# Replacements in a nanobody modelled against Immunity protein 32

The target was bacterial Immunity protein 32: MILTVELEKAEHPGVALCFDREGLDLLIAKLETLRNRPDHMHLMTPSWAGDALNEEKEGGERYEIVKSLRLVRVP

The starting nanobody (VHH), numbered sequentially along the chain, was: QLQLVESGGGLVQAGGSLRLSCTASGSVYIQGWFRQGPGKEREFVAYIDVAFGDTYYADSVKGRFTISRDNAKNTLYLQMNSLKSEDTAVYYCAALKSPVSNDQVWGKGTRVTVSS

Co-folded model of the target and the binder:
């Protein structure tokens, strides 16, 4: 399963959310928990006891793993 | 640069309680505790989301440990109750400075020894 958040090391950094089919299904399931009311959640890598984000990056040398993604469903 | 200073470690009897403190020198996004027992790898204990106040615990400490934060003092706490010998470790404060930073900062650690 692949689900990562990665930051491009550049003057104008981009953020990539990378996933395979299983990672996509997990992300959708997490987002569904926020559908019915304003709330937030954290997707974390295993080094912070997360079960959603991977620690191993998909991008090349100019990308870095982001350890935390906060999802916020606003009103 | 962001610094984390732990205090409150010591020797305590099994079943006892101890409170650890960690003061941060600047703004943090997520702040938490890790520990390393003798001959073991460092393991996650608990973290708090500074903005929302949500707390998360490792299964091994749920119901016994409470993480909290005094935002005015920029200080993280770990209240450890019902201590067991397996809680013996060096406890490290850790922080993520921002949601998009790869910078994870560590304190020097504070030793907790639980005797039978």
């Amino acid at each position: 399963m692949i689900l990562t958040v990665e930051l491009e090391k550049a003057e104008h950094p981009g953020v990539a959310l990378c996933f395979d089919r299983e990672g996509l299904d997990l992300l959708i399931a997490k987002l569904e928990t926020l559908r019915n009311r304003p709330d937030h959640m954290h997707l974390m890598t295993p080094s912070w006891a997360g079960d959603a984000l991977n620690e191993e990056k998909e991008g090349g040398e100019r990308y870095e793993i982001v350890k935390s993604l906060r999802l916020v469903r606003v009103p | 640069q962001l610094q984390l200073v732990e205090s409150g470690g010591g020797l305590v009897q099994a079943g006892g309680s101890l409170r650890l403190s960690c003061t941060a020198s600047g703004s943090v996004y997520i702040q938490g505790w890790f520990r390393q027992g003798p001959g073991k790898e460092r393991e996650f204990v608990a973290y708090i989301d500074v903005a929302f106040g949500d707390t998360y615990y490792a299964d091994s400490v749920k119901g016994r440990f409470t993480i909290s934060r005094d935002n005015a003092k920029n200080t993280l706490y770990l209240q450890m109750n019902s201590l067991k010998s397996e809680d013996t470790a060096v406890y490290y404060c850790a922080a993520l400075k921002s949601p998009v930073s790869n910078d994870q900062v560590w304190g020097k650690g504070t030793r907790v020894t639980v005797s039978s």

All structures and binding effects described here were computed predictions, and none was measured.

## Step 1: N102P

The N102P variant, modelled in complex with the target, seemed no different as a binder, and the starting design was retained. Binder Asn102 had hydrogen-bonded to target Glu64, whereas proline only rested against it. Binder Gln104 also lost its hydrogen bond to target Lys67, suggesting that neither bond was essential.

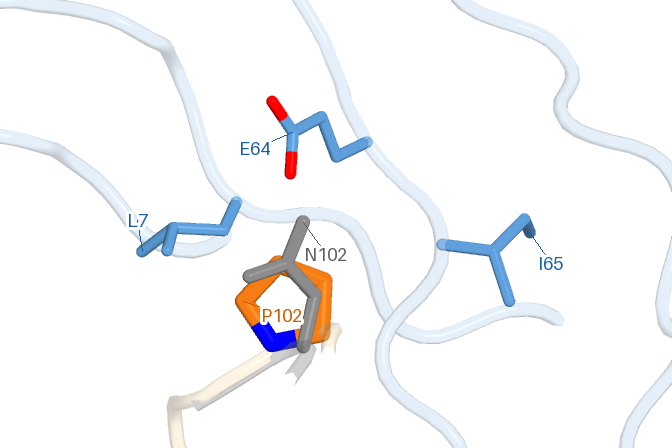
N102P near target Leu7, Glu64 and Ile65, with the old side chain gray, the new one orange and target residues blue. The close-ups each come from a single predicted structure, whose polar contacts are dashed; only those that persist from model to model count as bonds in the text.

## Step 2: A51D

With A51D, the predicted affinity stayed about where it was, and the replacement was not kept. Binder Ala51 had only grazed target Arg70, while aspartate packed against it and formed a salt bridge. Lost hydrogen bonds from binder Tyr56 to target His42 and from binder Gln104 to target Lys67 may have offset any benefit.

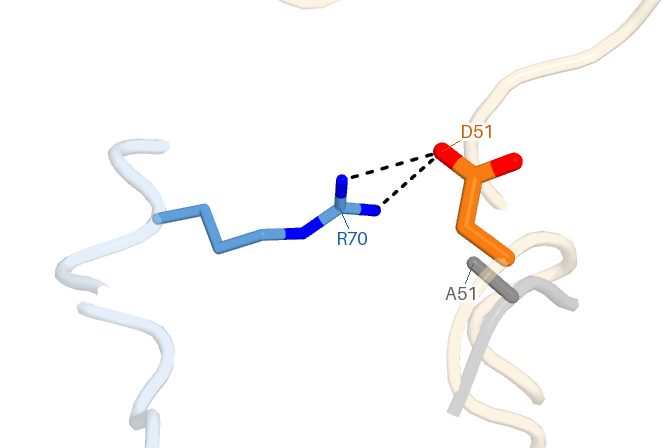
A51D beside target Arg70.

## Step 3: A51E/Q104D

The computed verdict on A51E/Q104D was an improvement, making it the best design so far. Binder Glu51 gained packing and a salt bridge with target Arg70. Binder Asp104 preserved glutamine's hydrogen bond and packing with target Trp48, and exchanged a hydrogen bond to target Lys67 for packing and a salt bridge. Both acids thus met positive charges, but their contributions were not separated.

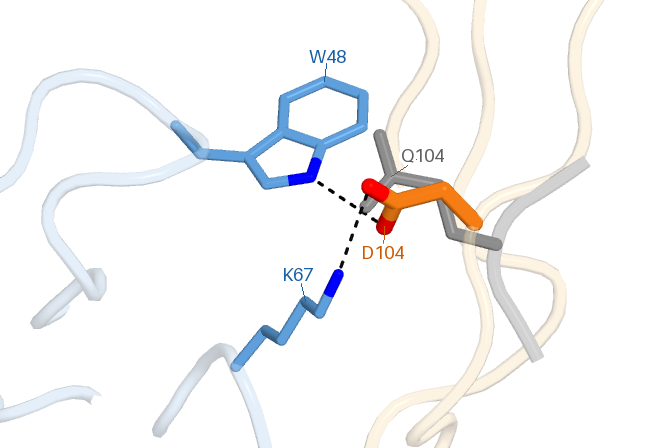
Q104D with target Trp48 and Lys67.

## Step 4: N102T

It seemed that N102T, placed in the best design so far, favored predicted binding, and it was carried forward. Binder Thr102 gave up asparagine's hydrogen bond to target Glu64 but lay against Glu64, Ile65 and Val66. Neighboring binder Ser101 gained a backbone-to-backbone hydrogen bond with target Lys67. The compact, branched threonine may have helped the two chains settle together.

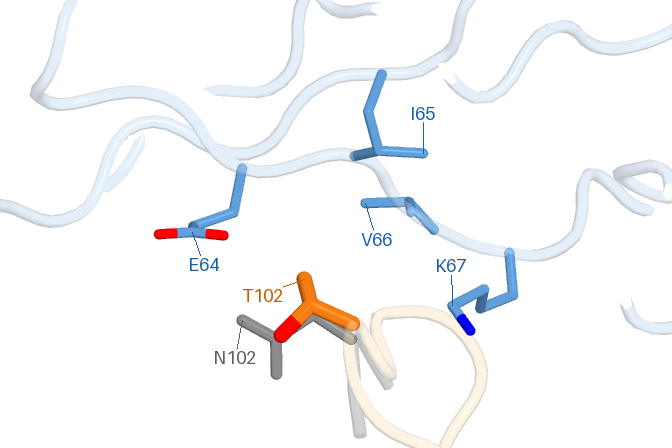
N102T alongside target Glu64, Ile65, Val66 and Lys67.

## Step 5: D49T

The modelled D49T variant was seemingly a stronger binder and became the best design so far. Binder Thr49 still packed against target His42, but lacked aspartate's hydrogen bond to that residue and its salt bridge with target Arg70. These losses did not explain the gain. Possibly, stripping water from the carboxylate had cost more than its interactions repaid.

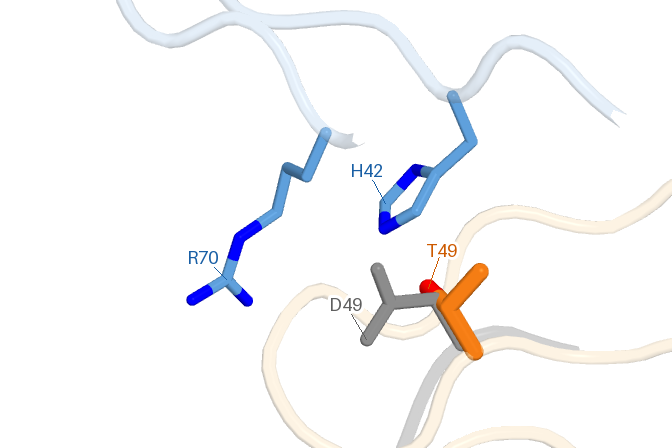
D49T with target His42 and Arg70.

## Step 6: I30L/T49D/D104A

With I30L/T49D/D104A, the predicted affinity fell sharply, and the set was rejected. Binder Leu30 kept isoleucine's contact with target Met44 but not with Trp48. Binder Ala104 scarcely reached target Trp48, losing the hydrogen bond there and the salt bridge with Lys67. Binder Asp49 regained its bonds to target His42 and Arg70, but reversed a favorable replacement. Any of the three could have contributed.

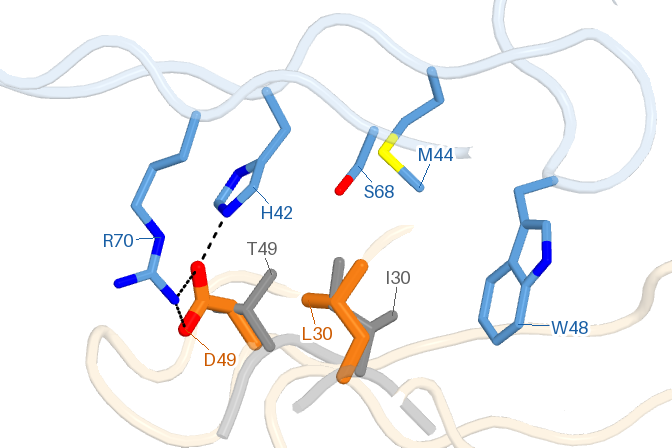
I30L and T49D among target His42, Met44, Trp48, Ser68 and Arg70.

## Step 7: S101D

The computed result for S101D was far worse, so serine stayed. The main-chain hydrogen bond between binder Ser101 and target Lys67 disappeared, and aspartate only brushed target Val66 and Lys67. Because that bond did not involve the side chain, aspartate probably disturbed the placement of the binder loop.

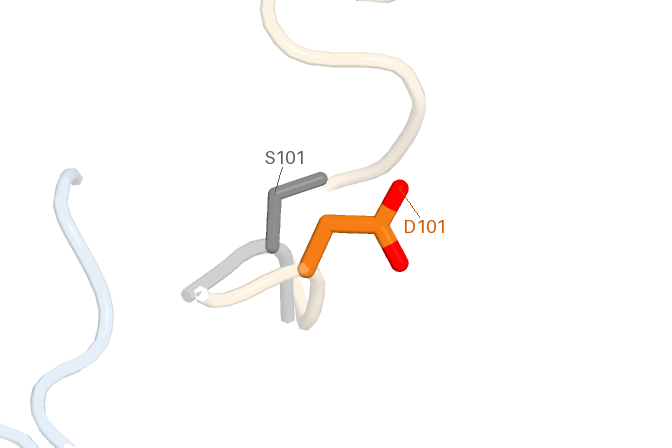
Close-up of S101D in the binder.

## Step 8: D104S

D104S appeared inconsequential for predicted binding and was not adopted. Binder Ser104 maintained the hydrogen bond to target Trp48, although aspartate's packing there and its salt bridge with target Lys67 were gone. A small hydrogen-bonding side chain therefore seemed sufficient in this setting.

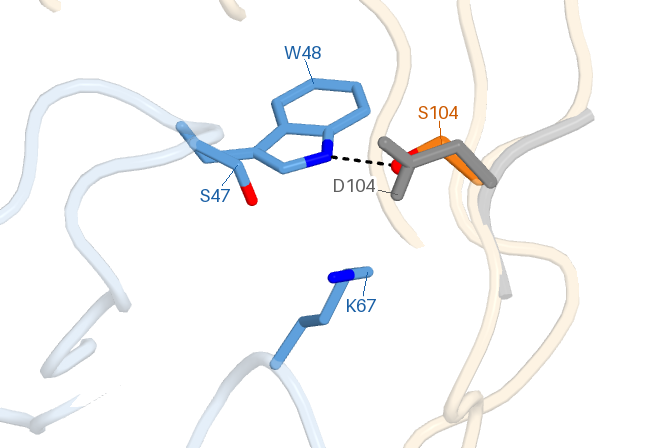
D104S near target Ser47, Trp48 and Lys67.

## Step 9: Y29L/Y47F

Modelled with the target, the Y29L/Y47F variant was seemingly a much weaker binder and was discarded. Binder Tyr29 had lightly touched target His42, Ser68 and Arg70, while binder Tyr47 had packed against target Met44 and Trp48. The variant could not be placed reliably on the target, leaving its contacts and the share of each replacement unknown.

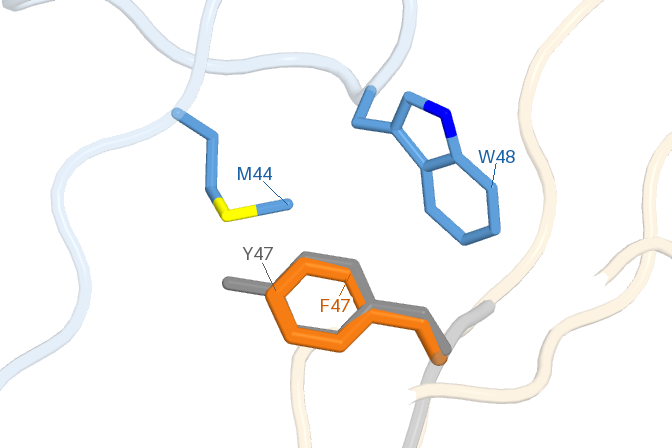
Y47F with target Met44 and Trp48.

## Step 10: F52H

With F52H, the expected affinity fell, and phenylalanine was retained. Binder Phe52 had rested against target His40 and Arg70. Histidine kept the first contact and traded the second for a hydrogen bond. Binder Tyr29 gained a hydrogen bond to target His42, but binder Asp54 stopped packing against target His40. The new polar contacts apparently did not repay the lost packing.

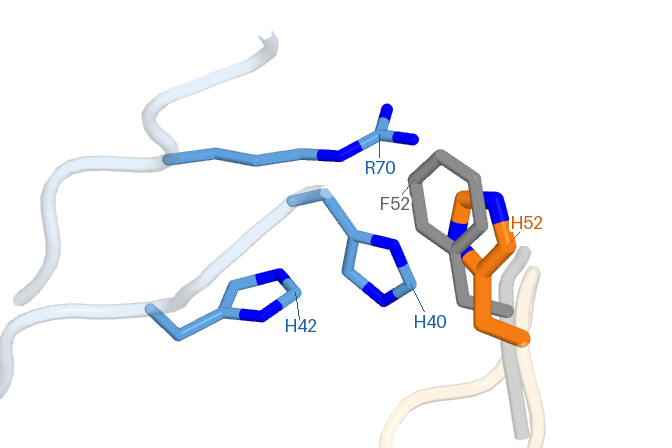
F52H beside target His40, His42 and Arg70.

## Step 11: G32S/D104R

The prediction for G32S/D104R was far worse, and neither replacement was kept. Binder Gly32 had made marginal contact with target Trp48, and binder Asp104 had bonded to target Trp48 and Lys67. No dependable pose emerged for the variant. Crowding of the tryptophan by serine and repulsion between arginine and the lysine were both plausible causes.

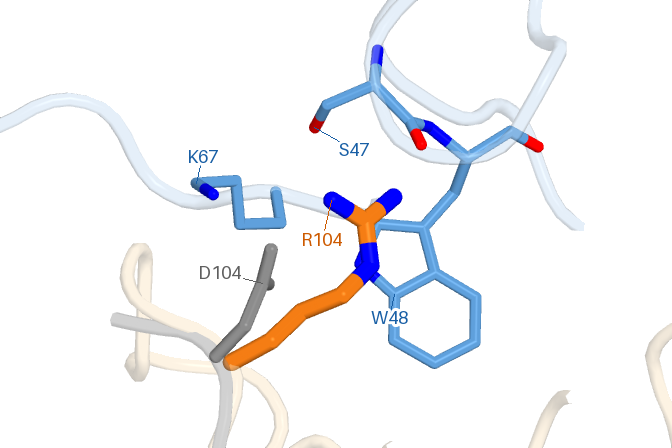
D104R, laid onto the earlier design's pose, with target Ser47, Trp48 and Lys67.

## Step 12: G32V

It seemed that G32V alone was highly unfavorable to predicted binding, so glycine remained. Binder Gly32 had sat at the edge of target Trp48, and the valine variant could not be positioned with confidence. The absence of a side chain may have left room for the target's large indole ring.

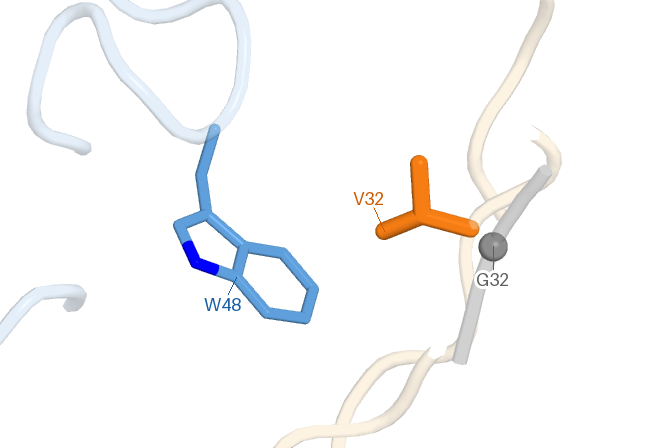
G32V next to target Trp48.

## Step 13: A95R/T102N

The modelled A95R/T102N variant appeared a far weaker binder and was set aside. Binder Ala95 had hardly contacted target Trp48, whereas binder Thr102 had packed against target Leu7, Glu64, Ile65 and Val66. The variant's pose was too uncertain to interpret. Earlier designs had accommodated Asn102, which cast suspicion on the bulky, charged Arg95 without isolating its effect.

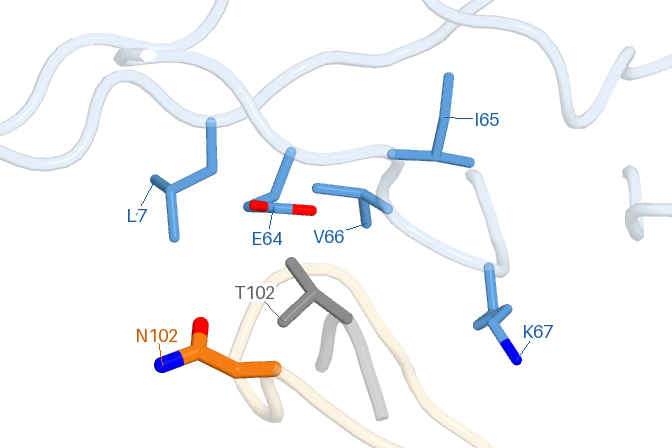
T102N, laid onto the earlier design's pose, with target Leu7 and Glu64 through Lys67.

## Step 14: Y47V

With Y47V, the computed affinity dropped steeply, and tyrosine was kept. Binder Tyr47 had spanned target Met44 and Trp48, while valine contacted Trp48 and Ala49. Binder Ile30 also lost its packing with target Met44, as did binder Asp54 with target His40. Although binder Tyr56 now reached Met44, the large ring at position 47 seemed important for seating this hydrophobic patch.

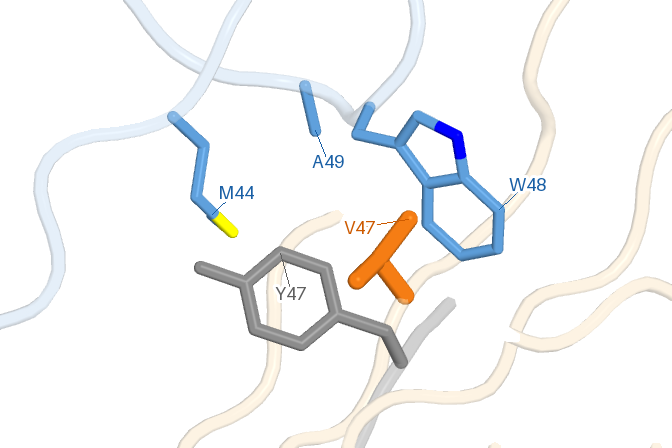
Y47V with target Met44, Trp48 and Ala49.

## Step 15: V100L/T102M

The computed verdict on V100L/T102M was a decline, and the pair was dropped. Binder Val100 had skimmed target Leu7 and Val66, and leucine skimmed only Val66. Binder Met102 retained packing with target Leu7 and Glu64 but lost it with Ile65 and Val66. Methionine may have fitted this surface less well than threonine, although Leu100 could also have contributed.

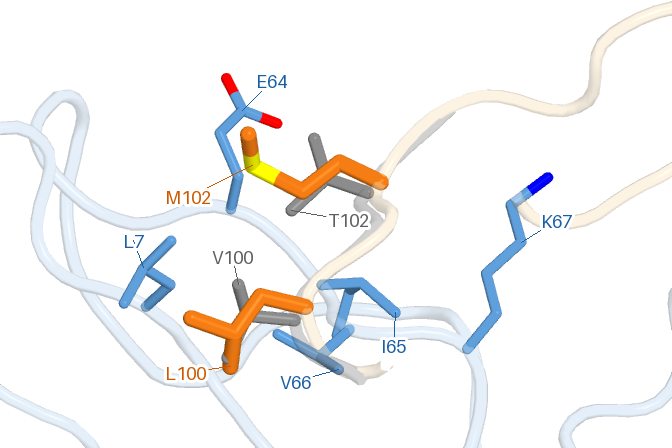
V100L and T102M near target Leu7 and Glu64 through Lys67.

## Step 16: E51A/P99S/D103S

Placed in the best design so far, E51A/P99S/D103S seemed favorable to predicted binding, and all three were carried forward. Restoring binder Ala51 removed a salt bridge with target Arg70. Binder Ser99, like proline, only grazed target Val66 and Ser68. Binder Ser103 brushed target Lys67, whereas aspartate had made no consistent contact, and binder Asp104 regained packing against that lysine. These changes neither clearly explained the gain nor singled out one replacement.

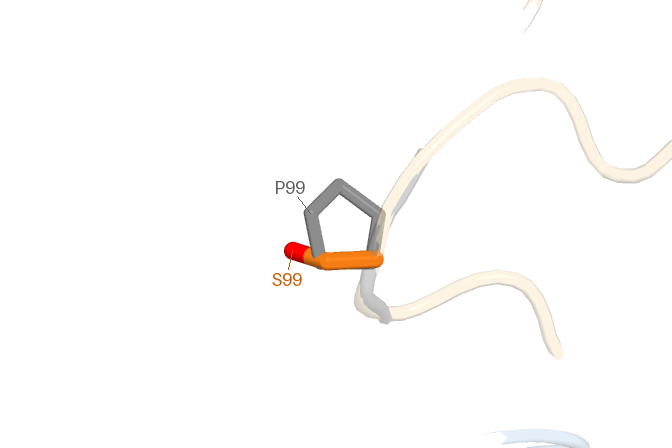
Close-up of P99S in the binder.

## Step 17: G32Q

The G32Q variant, as modelled, was seemingly a much weaker binder and was rejected. Where binder Gly32 had lightly contacted target Trp48, glutamine yielded no trustworthy arrangement of the complex. Like the valine result, this suggested a shortage of space, whatever the polarity of the side chain.

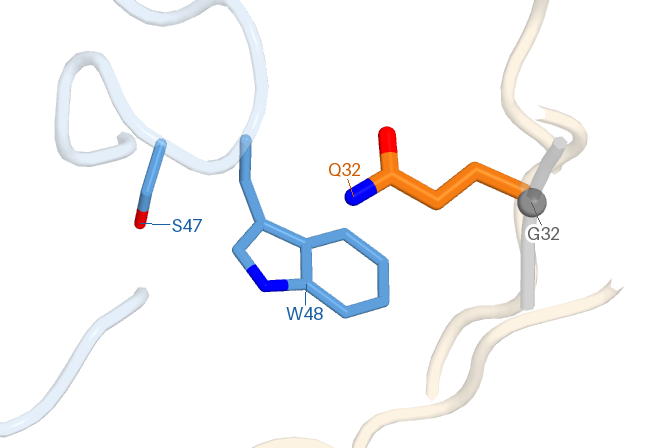
G32Q beside target Ser47 and Trp48.

## Step 18: F52D

With F52D, the predicted affinity was essentially unchanged, and phenylalanine stayed. Binder Asp52 still packed against target His40, added a hydrogen bond to His42 and replaced packing against Arg70 with a salt bridge. Binder Tyr29 lost its hydrogen bond and packing with that arginine. Charge pairing may have compensated for lost packing in a way that histidine had not.

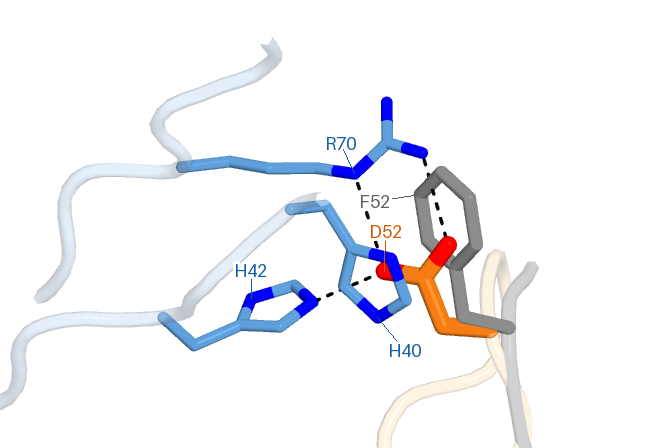
F52D with target His40, His42 and Arg70.

## Step 19: A95L

The computed result for A95L was far worse, and alanine was retained. Binder Ala95 had only just reached target Trp48, and the leucine variant had no reliable pose from which to read contacts. Together with the arginine-containing variant, this suggested that bulk here disturbed the binder's own structure or its fit around the tryptophan.

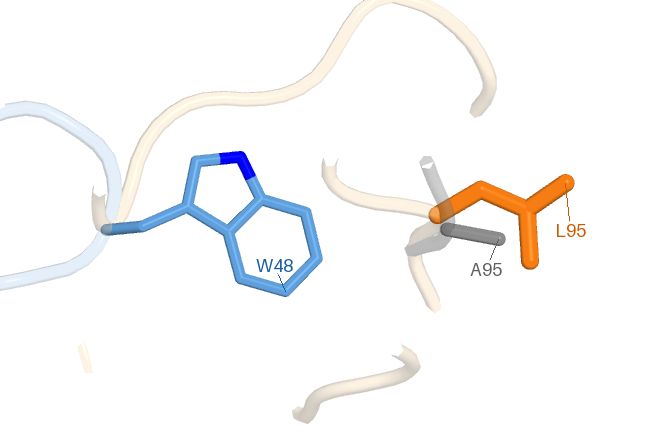
A95L, laid onto the earlier design's pose, with target Trp48.

## The D49T/P99S/N102T/D103S/Q104D design

The best design overall came from step 16: QLQLVESGGGLVQAGGSLRLSCTASGSVYIQGWFRQGPGKEREFVAYITVAFGDTYYADSVKGRFTISRDNAKNTLYLQMNSLKSEDTAVYYCAALKSSVSTSDVWGKGTRVTVSS

It was predicted to be far better than the starting design, and its interface was modelled with moderate confidence.

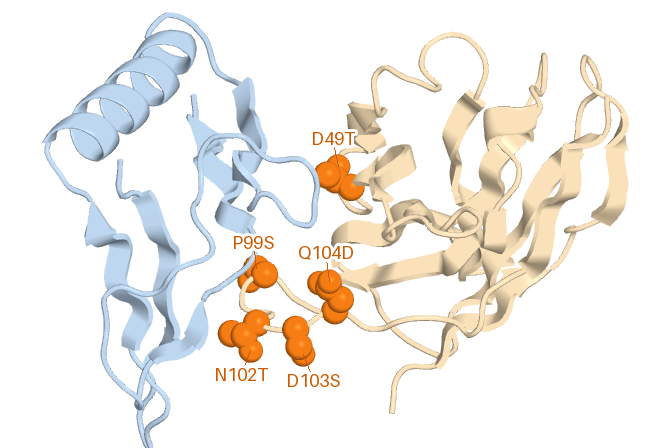
The final complex, with the target pale blue, the binder pale orange and side chains differing from the start as orange spheres.

The predictions favored a binder that surrounded target Trp48 with hydrophobic and aromatic side chains, namely Ile30, Phe34, Tyr47, Ala94 and Leu96, with Ile30 and Tyr47 also covering target Met44. Along target Glu64 to Lys67, they favored compact Thr102, a backbone hydrogen bond from Ser101, and a small polar residue at binder position 104. Aspartate there bonded to both target Trp48 and Lys67, although serine did about as well.

Around target His40, His42 and Arg70, the predictions preferred neutral threonine to aspartate at binder position 49, and phenylalanine or aspartate to histidine at 52. Binder Tyr29 and Asp54 supplied hydrogen bonds, while salt bridges to target Arg70 brought no consistent advantage. The models argued most strongly against enlarging binder Gly32 or Ala95, shrinking Tyr47 to valine, or placing aspartate at position 101.